The target is DsrH, a sulfur relay protein from Piscirickettsiaceae; the chain used here may be one domain of it. DsrH proteins take part in passing sulfur between proteins during bacterial sulfur metabolism.

Target sequence: MLFILNKNNCIARMHIENAAKGDIILLIEEAVYAAIENNQPRLASDAKVYALEPDMQARGITAKQCQCDTEYVDYNGFVELVATNNPVRSAF

The binder is a 92-residue helical minibinder. The first incumbent is this starting design: SSKKERKEKKKELAEKLLGLVNASDDEDEELTVDLSKYGLSKEEIQEAFVLAMKQFIKEFEKKSKYLPEAKRHRIMHRNLKLFVKLAEEANN

Co-folded model of the target and the binder:
């Protein structure tokens, strides 16, 4: 299942922490802060985690600041995640 | 239904979705579409959403070259989130 999260709050962290192996997390907007290595509580997930690169850039967040297993996608990559992962769940 | 007919119905749905989202000014707007009249499987409906999202990105990147970056980001996010909400509704 694809979970698209747009806020870095306790509900979003619960989705990330409870996601199963084979699930995909896509962080957009404010949720991209969850990818930062020094963010507390630390992001812990069995799911693959992606962050939307335009939102990272808008916030001055570099890949070096993030957990090493976080992947990055542009808007076309966003669409490819939707295309290859069904069903989709959103937080917005 | 022939393979050609199903492809045309997917294209018709994708064009409907694109028009519906482009006409919206508000990401909180509840959009609806009658999917039953297209006679498509859930997989084909998902493909139509992906086609619409890809077409939106392609067209918007060309048309928005003159807009400030912040405005381009706002419109991109608004419309992609509307597509996701519609796709999520279609799975319910």

The site centers on a target helix running from Tyr75 to Ala83, with Phe78, Val79 and Val82 as its greasy face and Glu80 as a charge. Around it lie the Asn85-Asn86 loop, the strand Val88-Arg89-Ser90, the terminal Phe92, and Ile4, Glu29 and Asp55. The binder meets this surface with its helices 2 and 3. Nothing on this page has been measured at the bench: structures and effects on binding alike are computed predictions.

## Trial 1: M76L + V84S

If M76L + V84S were made, predicted binding of this binder to the target would probably be compromised. Both swaps are on helix 3. Met76 packs on the target's Tyr75, and Leu76 does the same. Val84 packs on the target's Ile4, Phe78 and Phe92, while Ser84 keeps only Phe92. A small polar side chain probably suits this greasy pocket poorly. Glu88 also loses a hydrogen bond to Ser90. The starting design remains the incumbent.

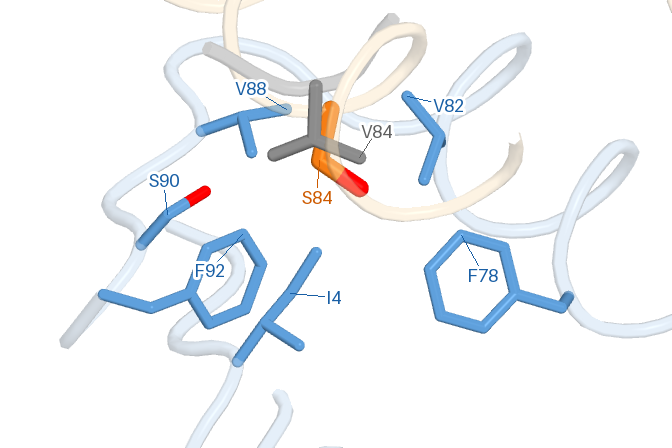
Close-up of V84S near the target's Ile4, Phe78 and Phe92, with the old side chain gray, the new one orange and the target's residues blue. Each close-up shows one of several predicted models, with close polar atoms joined by dashes; some don't hold up in repeat predictions, and the text doesn't count them.

## Trial 2: H77N + N91L

H77N + N91L, when placed in the incumbent, favorably shifts predicted binding to the target. Both positions are on helix 3. His77 packs on the target's Glu29 and Asp55 and hydrogen-bonds to Asp55; Asn77 hydrogen-bonds to Glu29, Asp55 and Tyr75. A small amide probably suits this polar corner. Asn91 gives up a hydrogen bond to the target's Asn86, and Leu91 makes no steady contact in return. The two swaps are not tested apart, so their shares are unknown. Both carry forward in the new incumbent.

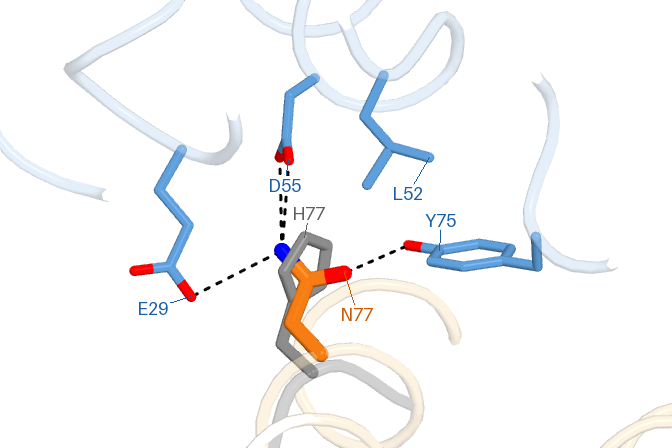
Close-up of H77N beside the target's Glu29, Asp55 and Tyr75.

## Trial 3: L40V + M76L

Think of L40V + M76L as a neutral edit for predicted binding. Position 40 is in a loop and touches no target residue steadily with either side chain. On helix 3, Leu76 packs on the target's Tyr75 as Met76 does, and the neighboring His73 now reaches Tyr75 too. One greasy side chain seems to replace another here at no cost. The incumbent stays.

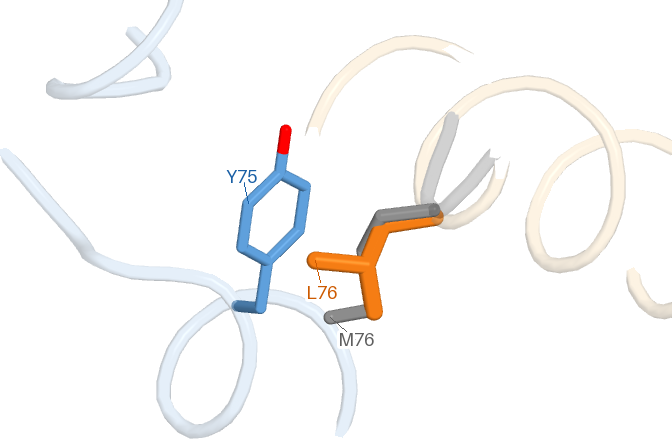
Close-up of M76L against the target's Tyr75.

## Trial 4: Q46M + M76L

Due to Q46M + M76L, the predicted interaction is undisturbed. Gln46, on helix 2, uses its side chain to hydrogen-bond to the backbone of the target's Val82, Ala83 and Asn85. Met46 drops those bonds and packs on Val82 instead, a greasy contact that may make up for them. Leu76 again keeps to Tyr75. The mutant is not adopted.

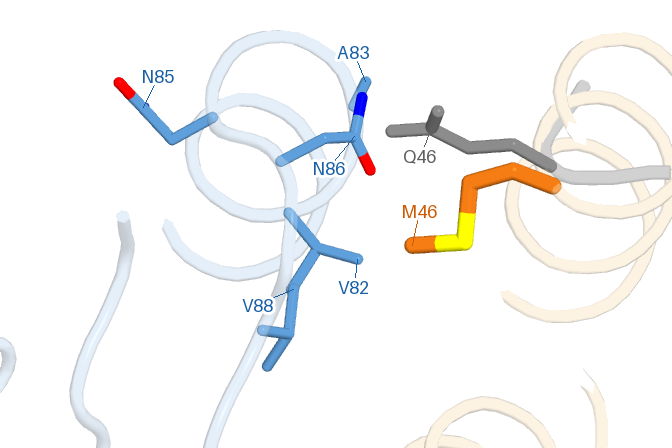
Close-up of Q46M near the target's Val82, Ala83, Asn85 and Asn86.

## Trial 5: K81Y + K85W

With K81Y + K85W, the binder is predicted to hold the target far less firmly. On helix 3, Lys81 forms a salt bridge with the target's Glu29 and packs on Ile28 and Phe92. Tyr81 keeps the packing but has no charge to offer Glu29, a likely part of the loss. Lys85 packs on Phe92, whereas Trp85 finds no steady contact. Contacts from Gln46, Asn77 and Glu88 thin out as well. The pair leaves the blame shared, and the incumbent stays.

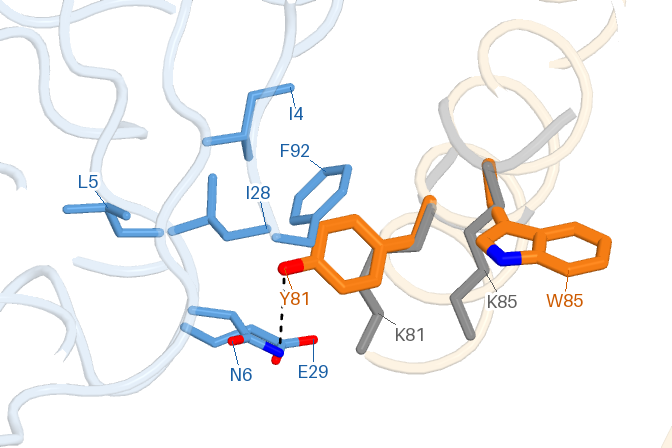
Close-up of K81Y and K85W near the target's Ile28, Glu29 and Phe92.

## Trial 6: K81R + K85E

If K81R + K85E were made, predicted binding of this binder to the target would probably be untouched. Arg81 keeps both the salt bridge to the target's Glu29 and the packing on Ile28 and Phe92, as expected when one positive charge replaces another. Glu85 still packs on Phe92 despite its reversed charge. Asn77 loses its hydrogen bond to Glu29, while Asn92 gains packing on Arg89. The incumbent remains.

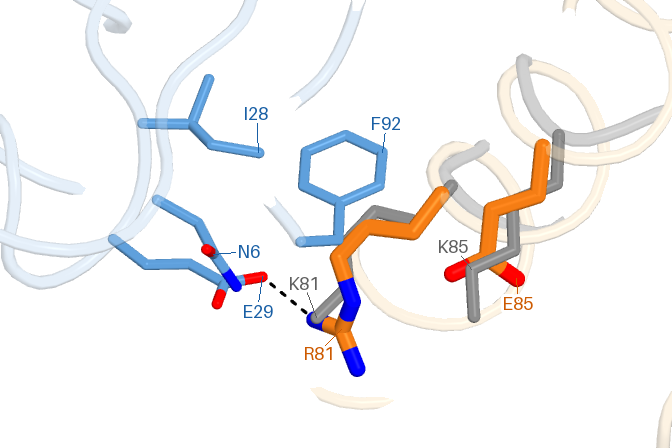
Close-up of K81R and K85E near the target's Ile28, Glu29 and Phe92.

## Trial 7: V50A + E88Y

V50A + E88Y, when placed in the incumbent, shifts predicted binding strongly in the unfavorable direction. Val50, on helix 2, packs on the target's Ala83. Glu88, on helix 3, packs on Arg89 and Ser90 and hydrogen-bonds to Ser90. In the mutant the binder settles in a different pose: Ala50 lies against Tyr75 and Phe78, and Tyr88 has no steady contact. With the whole arrangement moved, neither swap can be singled out. The incumbent stands.

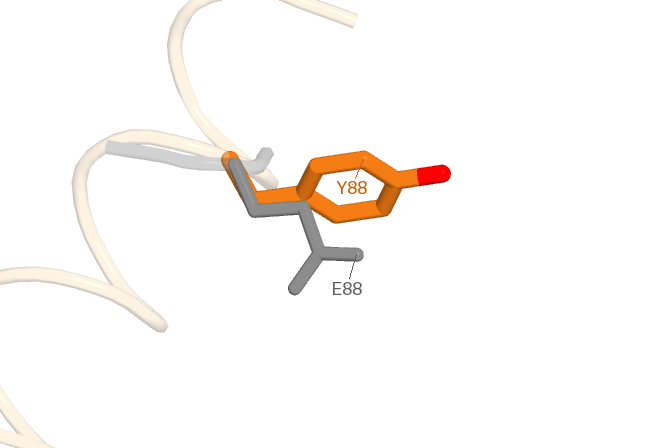
Close-up of E88Y with the old binder laid onto the new pose, where no target residue is close enough to be drawn.

## Trial 8: M53R + K54L

Think of M53R + K54L as a large downgrade to predicted binding. These neighbors are on helix 2. Met53 packs on the target's Phe78, Val79 and Val82; Arg53 keeps only Val79, perhaps because a charged side chain fits poorly among greasy ones. Leu54 still packs on Val79 but loses the salt bridge Lys54 makes with Glu80. Hydrogen bonds from Gln46 and Asn77 go too. The incumbent is kept.

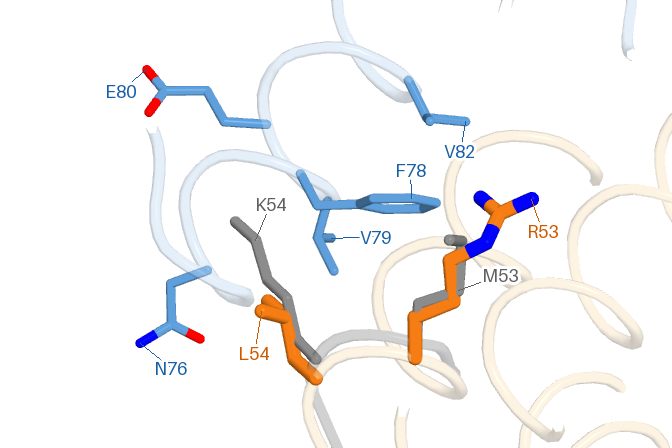
Close-up of M53R and K54L near the target's Phe78, Val79, Glu80 and Val82.

## Trial 9: L35T + A87L

Due to L35T + A87L, the predicted interaction is reinforced. Position 35 is in a loop and has no steady target contact before or after. Ala87, on helix 3, also makes none, but Leu87 packs on the target's Val88, so a larger greasy side chain probably helps here. His73 gains packing on Tyr75. The contacts point to A87L, though the swaps are not separated. Both join H77N and N91L in the new incumbent.

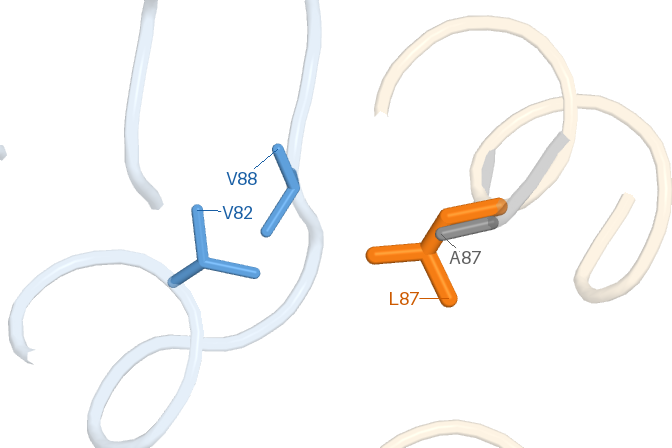
Close-up of A87L beside the target's Val82 and Val88.

## Trial 10: V84I + E88Q

With V84I + E88Q, the binder is predicted to hold the target just as firmly. Ile84 keeps Val84's packing on the target's Ile4, Phe78 and Phe92 and adds Val82 and Val88. Gln88 keeps the hydrogen bonds to Ser90 and the packing on Arg89. Glutamine is close to glutamate in size, which suggests the negative charge is not essential. The incumbent stays.

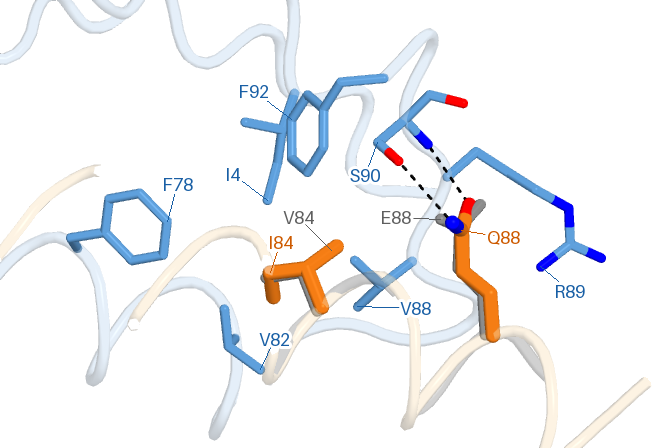
Close-up of V84I and E88Q among the target's Ile4, Phe78, Val88, Arg89, Ser90 and Phe92.

## Trial 11: Q46Y + K85L

If Q46Y + K85L were made, predicted binding of this binder to the target would probably be untouched. Tyr46 keeps a side-chain hydrogen bond to the backbone of the target's Val82, loses the one to Asn85, and packs on Val82 and Asn86. Leu85 packs on Phe92 just as Lys85 does. Small losses at Val50 and His73 sit beside a gain at Ile57. The incumbent remains.

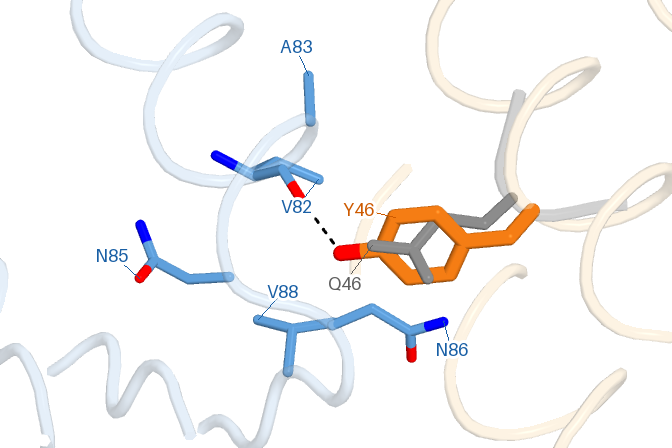
Close-up of Q46Y near the target's Val82, Asn85 and Asn86.

## Trial 12: L87E + E88D

L87E + E88D, when placed in the incumbent, unfavorably shifts predicted binding to the target. Leu87's packing on the target's Val88 disappears, and Glu87 only grazes Val82. Asp88 loses both the hydrogen bonds to Ser90 and the packing on Arg89; its shorter side chain may not reach. Gln46, Val50 and Met53 each lose a contact as well. The swaps share the loss, and the incumbent stands.

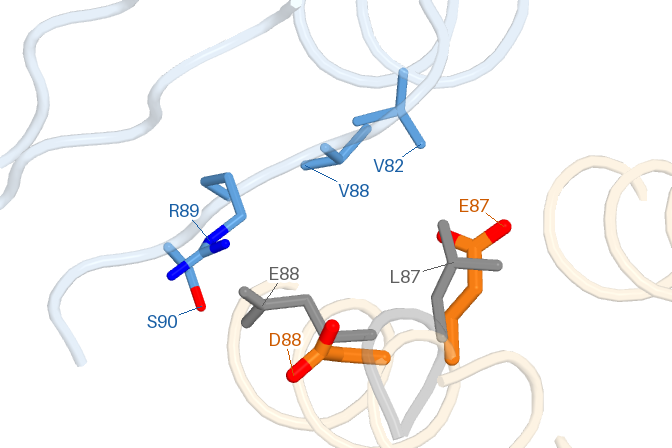
Close-up of L87E and E88D near the target's Val82, Val88, Arg89 and Ser90.

## Trial 13: Q46R + L80M

Think of Q46R + L80M as a neutral edit for predicted binding. Arg46 hydrogen-bonds to the backbone of the target's Val82 and Ala83, in place of Val82 and Asn85. On helix 3, Met80 packs on Tyr75 and Phe78 as Leu80 does, both being large and greasy. Contacts from His73 and Asn77 weaken while Asn92 gains a hydrogen bond. The mutant is set aside.

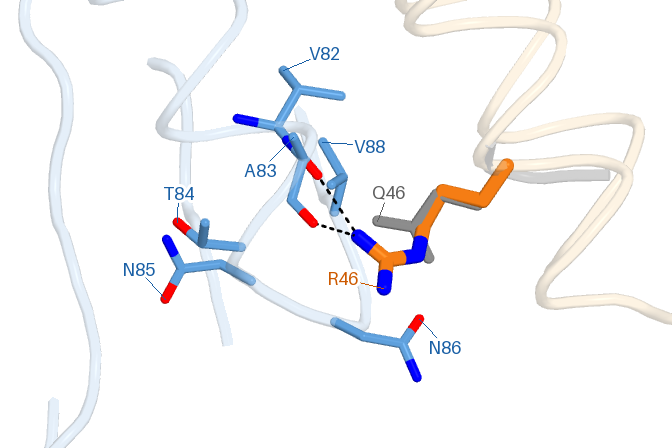
Close-up of Q46R near the target's Val82, Ala83, Asn85 and Asn86.

## Trial 14: K54Q + N92R

Due to K54Q + N92R, the predicted interaction is undisturbed. In this incumbent Lys54 only packs on the target's Val79, and Gln54 does so too; the charge appears dispensable. Asn92, in the closing loop, hydrogen-bonds to Arg89, while Arg92 has no steady contact. Losing that bond carries no visible cost. The incumbent stays.

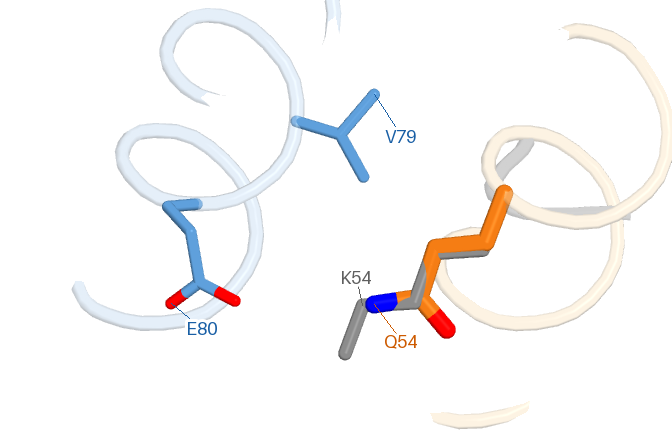
Close-up of K54Q near the target's Val79 and Glu80.

## Trial 15: Q46F + K81V

With Q46F + K81V, the binder is predicted to hold the target less firmly. Phe46 trades its hydrogen bonds for packing on the target's Val82, Ala83 and Asn86. Val81 keeps Phe92 but loses Ile28, Glu29 and the salt bridge, since valine carries no charge. That is a plausible source of the loss, though Phe46 cannot be cleared. The incumbent remains.

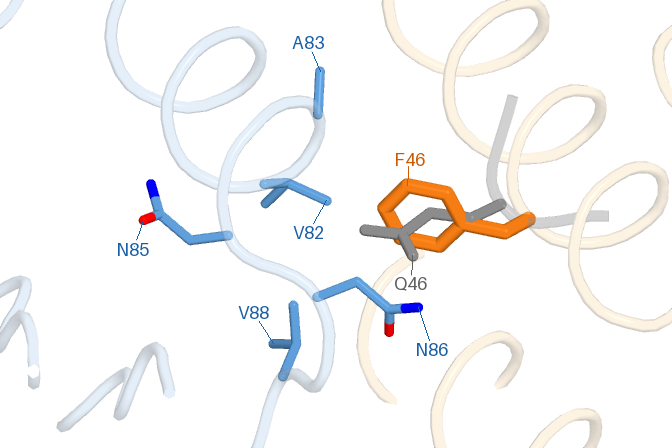
Close-up of Q46F near the target's Val82, Ala83, Asn85 and Asn86.

## Trial 16: V50L + E88R

If V50L + E88R were made, predicted binding of this binder to the target would probably be compromised. Leu50 packs on the target's Val79, Glu80 and Ala83, giving up Val82. Arg88 still hydrogen-bonds to Ser90 but no longer packs on Arg89, perhaps because like charges repel. Met53 and Lys54 lose packing, while Val84 and Leu87 gain some. The swaps are not separated, and the incumbent stands.

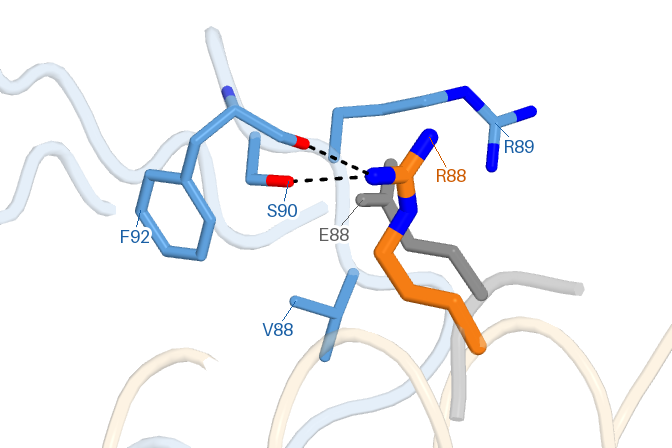
Close-up of E88R near the target's Val88, Arg89, Ser90 and Phe92.

## Trial 17: L80A + L87Y

L80A + L87Y, when placed in the incumbent, unfavorably shifts predicted binding to the target. Ala80 keeps Phe78 but loses Tyr75, as its small side chain offers less to pack with. Tyr87 holds on to Val88 and adds Val82, so its own contacts show no fault. Val50, His73 and Asn77 also lose contacts. The incumbent is kept.

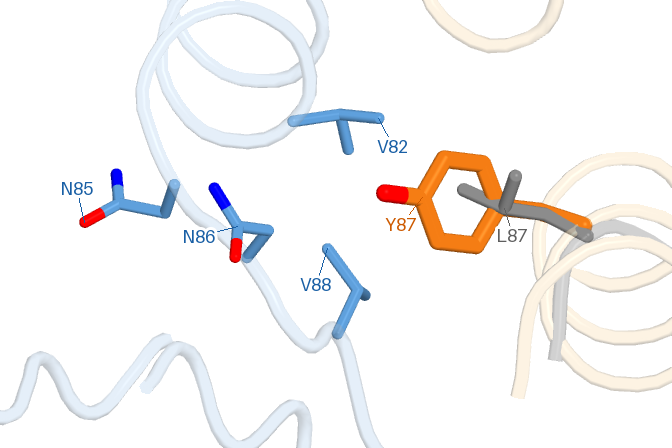
Close-up of L87Y near the target's Val82, Asn85, Asn86 and Val88.

## Trial 18: M53A + L87K

Think of M53A + L87K as a large downgrade to predicted binding. Ala53 keeps the target's Val79 but loses Phe78 and Val82, a likely cost of its small size. Lys87 gives up Val88, yet gains packing on Val82 and hydrogen bonds around Asn85 and Asn86. Those added polar contacts do not rescue the mutant. The incumbent stays.

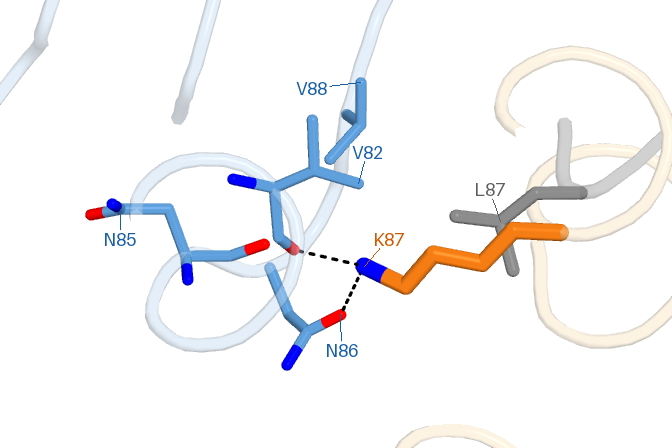
Close-up of L87K near the target's Val82, Asn85, Asn86 and Val88.

## Trial 19: I57K + E88F

Due to I57K + E88F, the predicted interaction is badly undermined. On helix 2, Ile57 packs on the target's Tyr75; Lys57 does too, and adds Asn76. Phe88 packs on Arg89 but loses the hydrogen bonds to Ser90, which a purely greasy side chain cannot make. Asn77 and Lys85 each drop a contact. Both swaps remain suspects, and the incumbent stands.

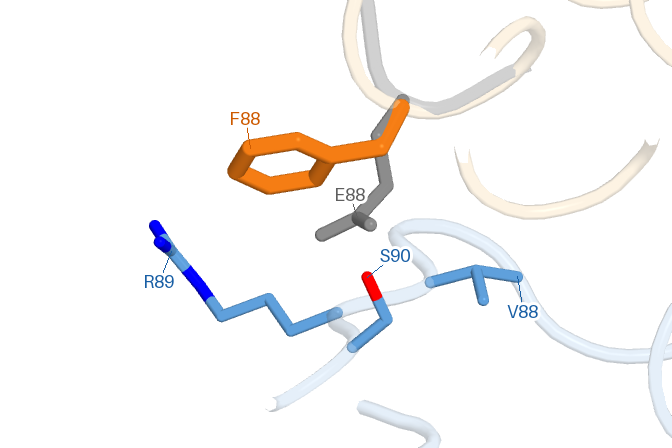
Close-up of E88F near the target's Val88, Arg89 and Ser90.

## The final design

The last incumbent is the overall best: the starting design plus L35T, H77N, A87L and N91L. It is predicted to bind far better than the start, with a confidently modelled interface.

Final sequence: SSKKERKEKKKELAEKLLGLVNASDDEDEELTVDTSKYGLSKEEIQEAFVLAMKQFIKEFEKKSKYLPEAKRHRIMNRNLKLFVKLLEEALN

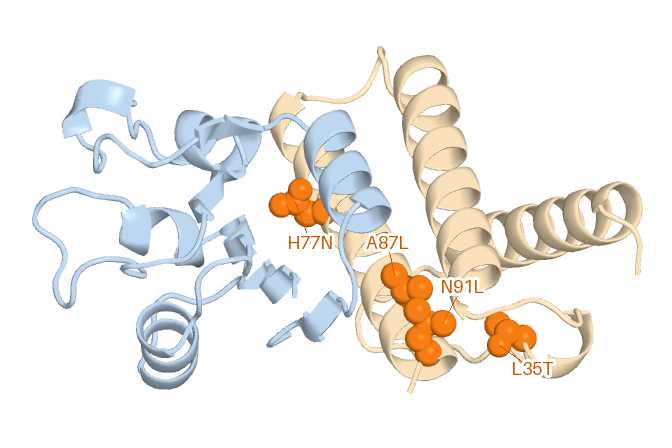
The whole final complex, with the target pale blue, the binder pale orange and the side chains that differ from the start as orange spheres.

## What this target wants from a binder

The predictions favor a greasy core facing the target's Tyr75, Phe78, Val79 and Val82. Positions 53, 80 and 84 carry it and seem to need sizeable hydrophobic side chains: Met80 and Ile84 are tolerated, whereas every mutant with a small or charged residue at one of these positions fares worse. Position 76 accepts Met or Leu. Positions 50 and 57 probably belong to this core too, but their swaps are always paired with changes at 88.

Around the core, the chemistry is more specific. Position 81 favors a positive charge for the target's Glu29; Lys and Arg serve, while the mutants with Tyr or Val lose ground. Position 88 favors Glu or Gln, long enough and polar enough for Ser90; mutants with Asp, Arg, Tyr or Phe all do worse, though never with that swap alone. Asn77 suits the polar corner of Glu29, Asp55 and Tyr75, and Leu87 suits Val88, each with the caveat that it arrives with a partner.

Other positions look forgiving. Position 46 takes Met, Tyr or Arg, with Phe unresolved. Position 85 takes Glu or Leu, with Trp in doubt. Gln is accepted at 54 and Arg at 92. What the predictions advise against is putting charge or small side chains into the greasy core, removing the positive charge at 81, and counting new hydrogen bonds as payment for lost packing.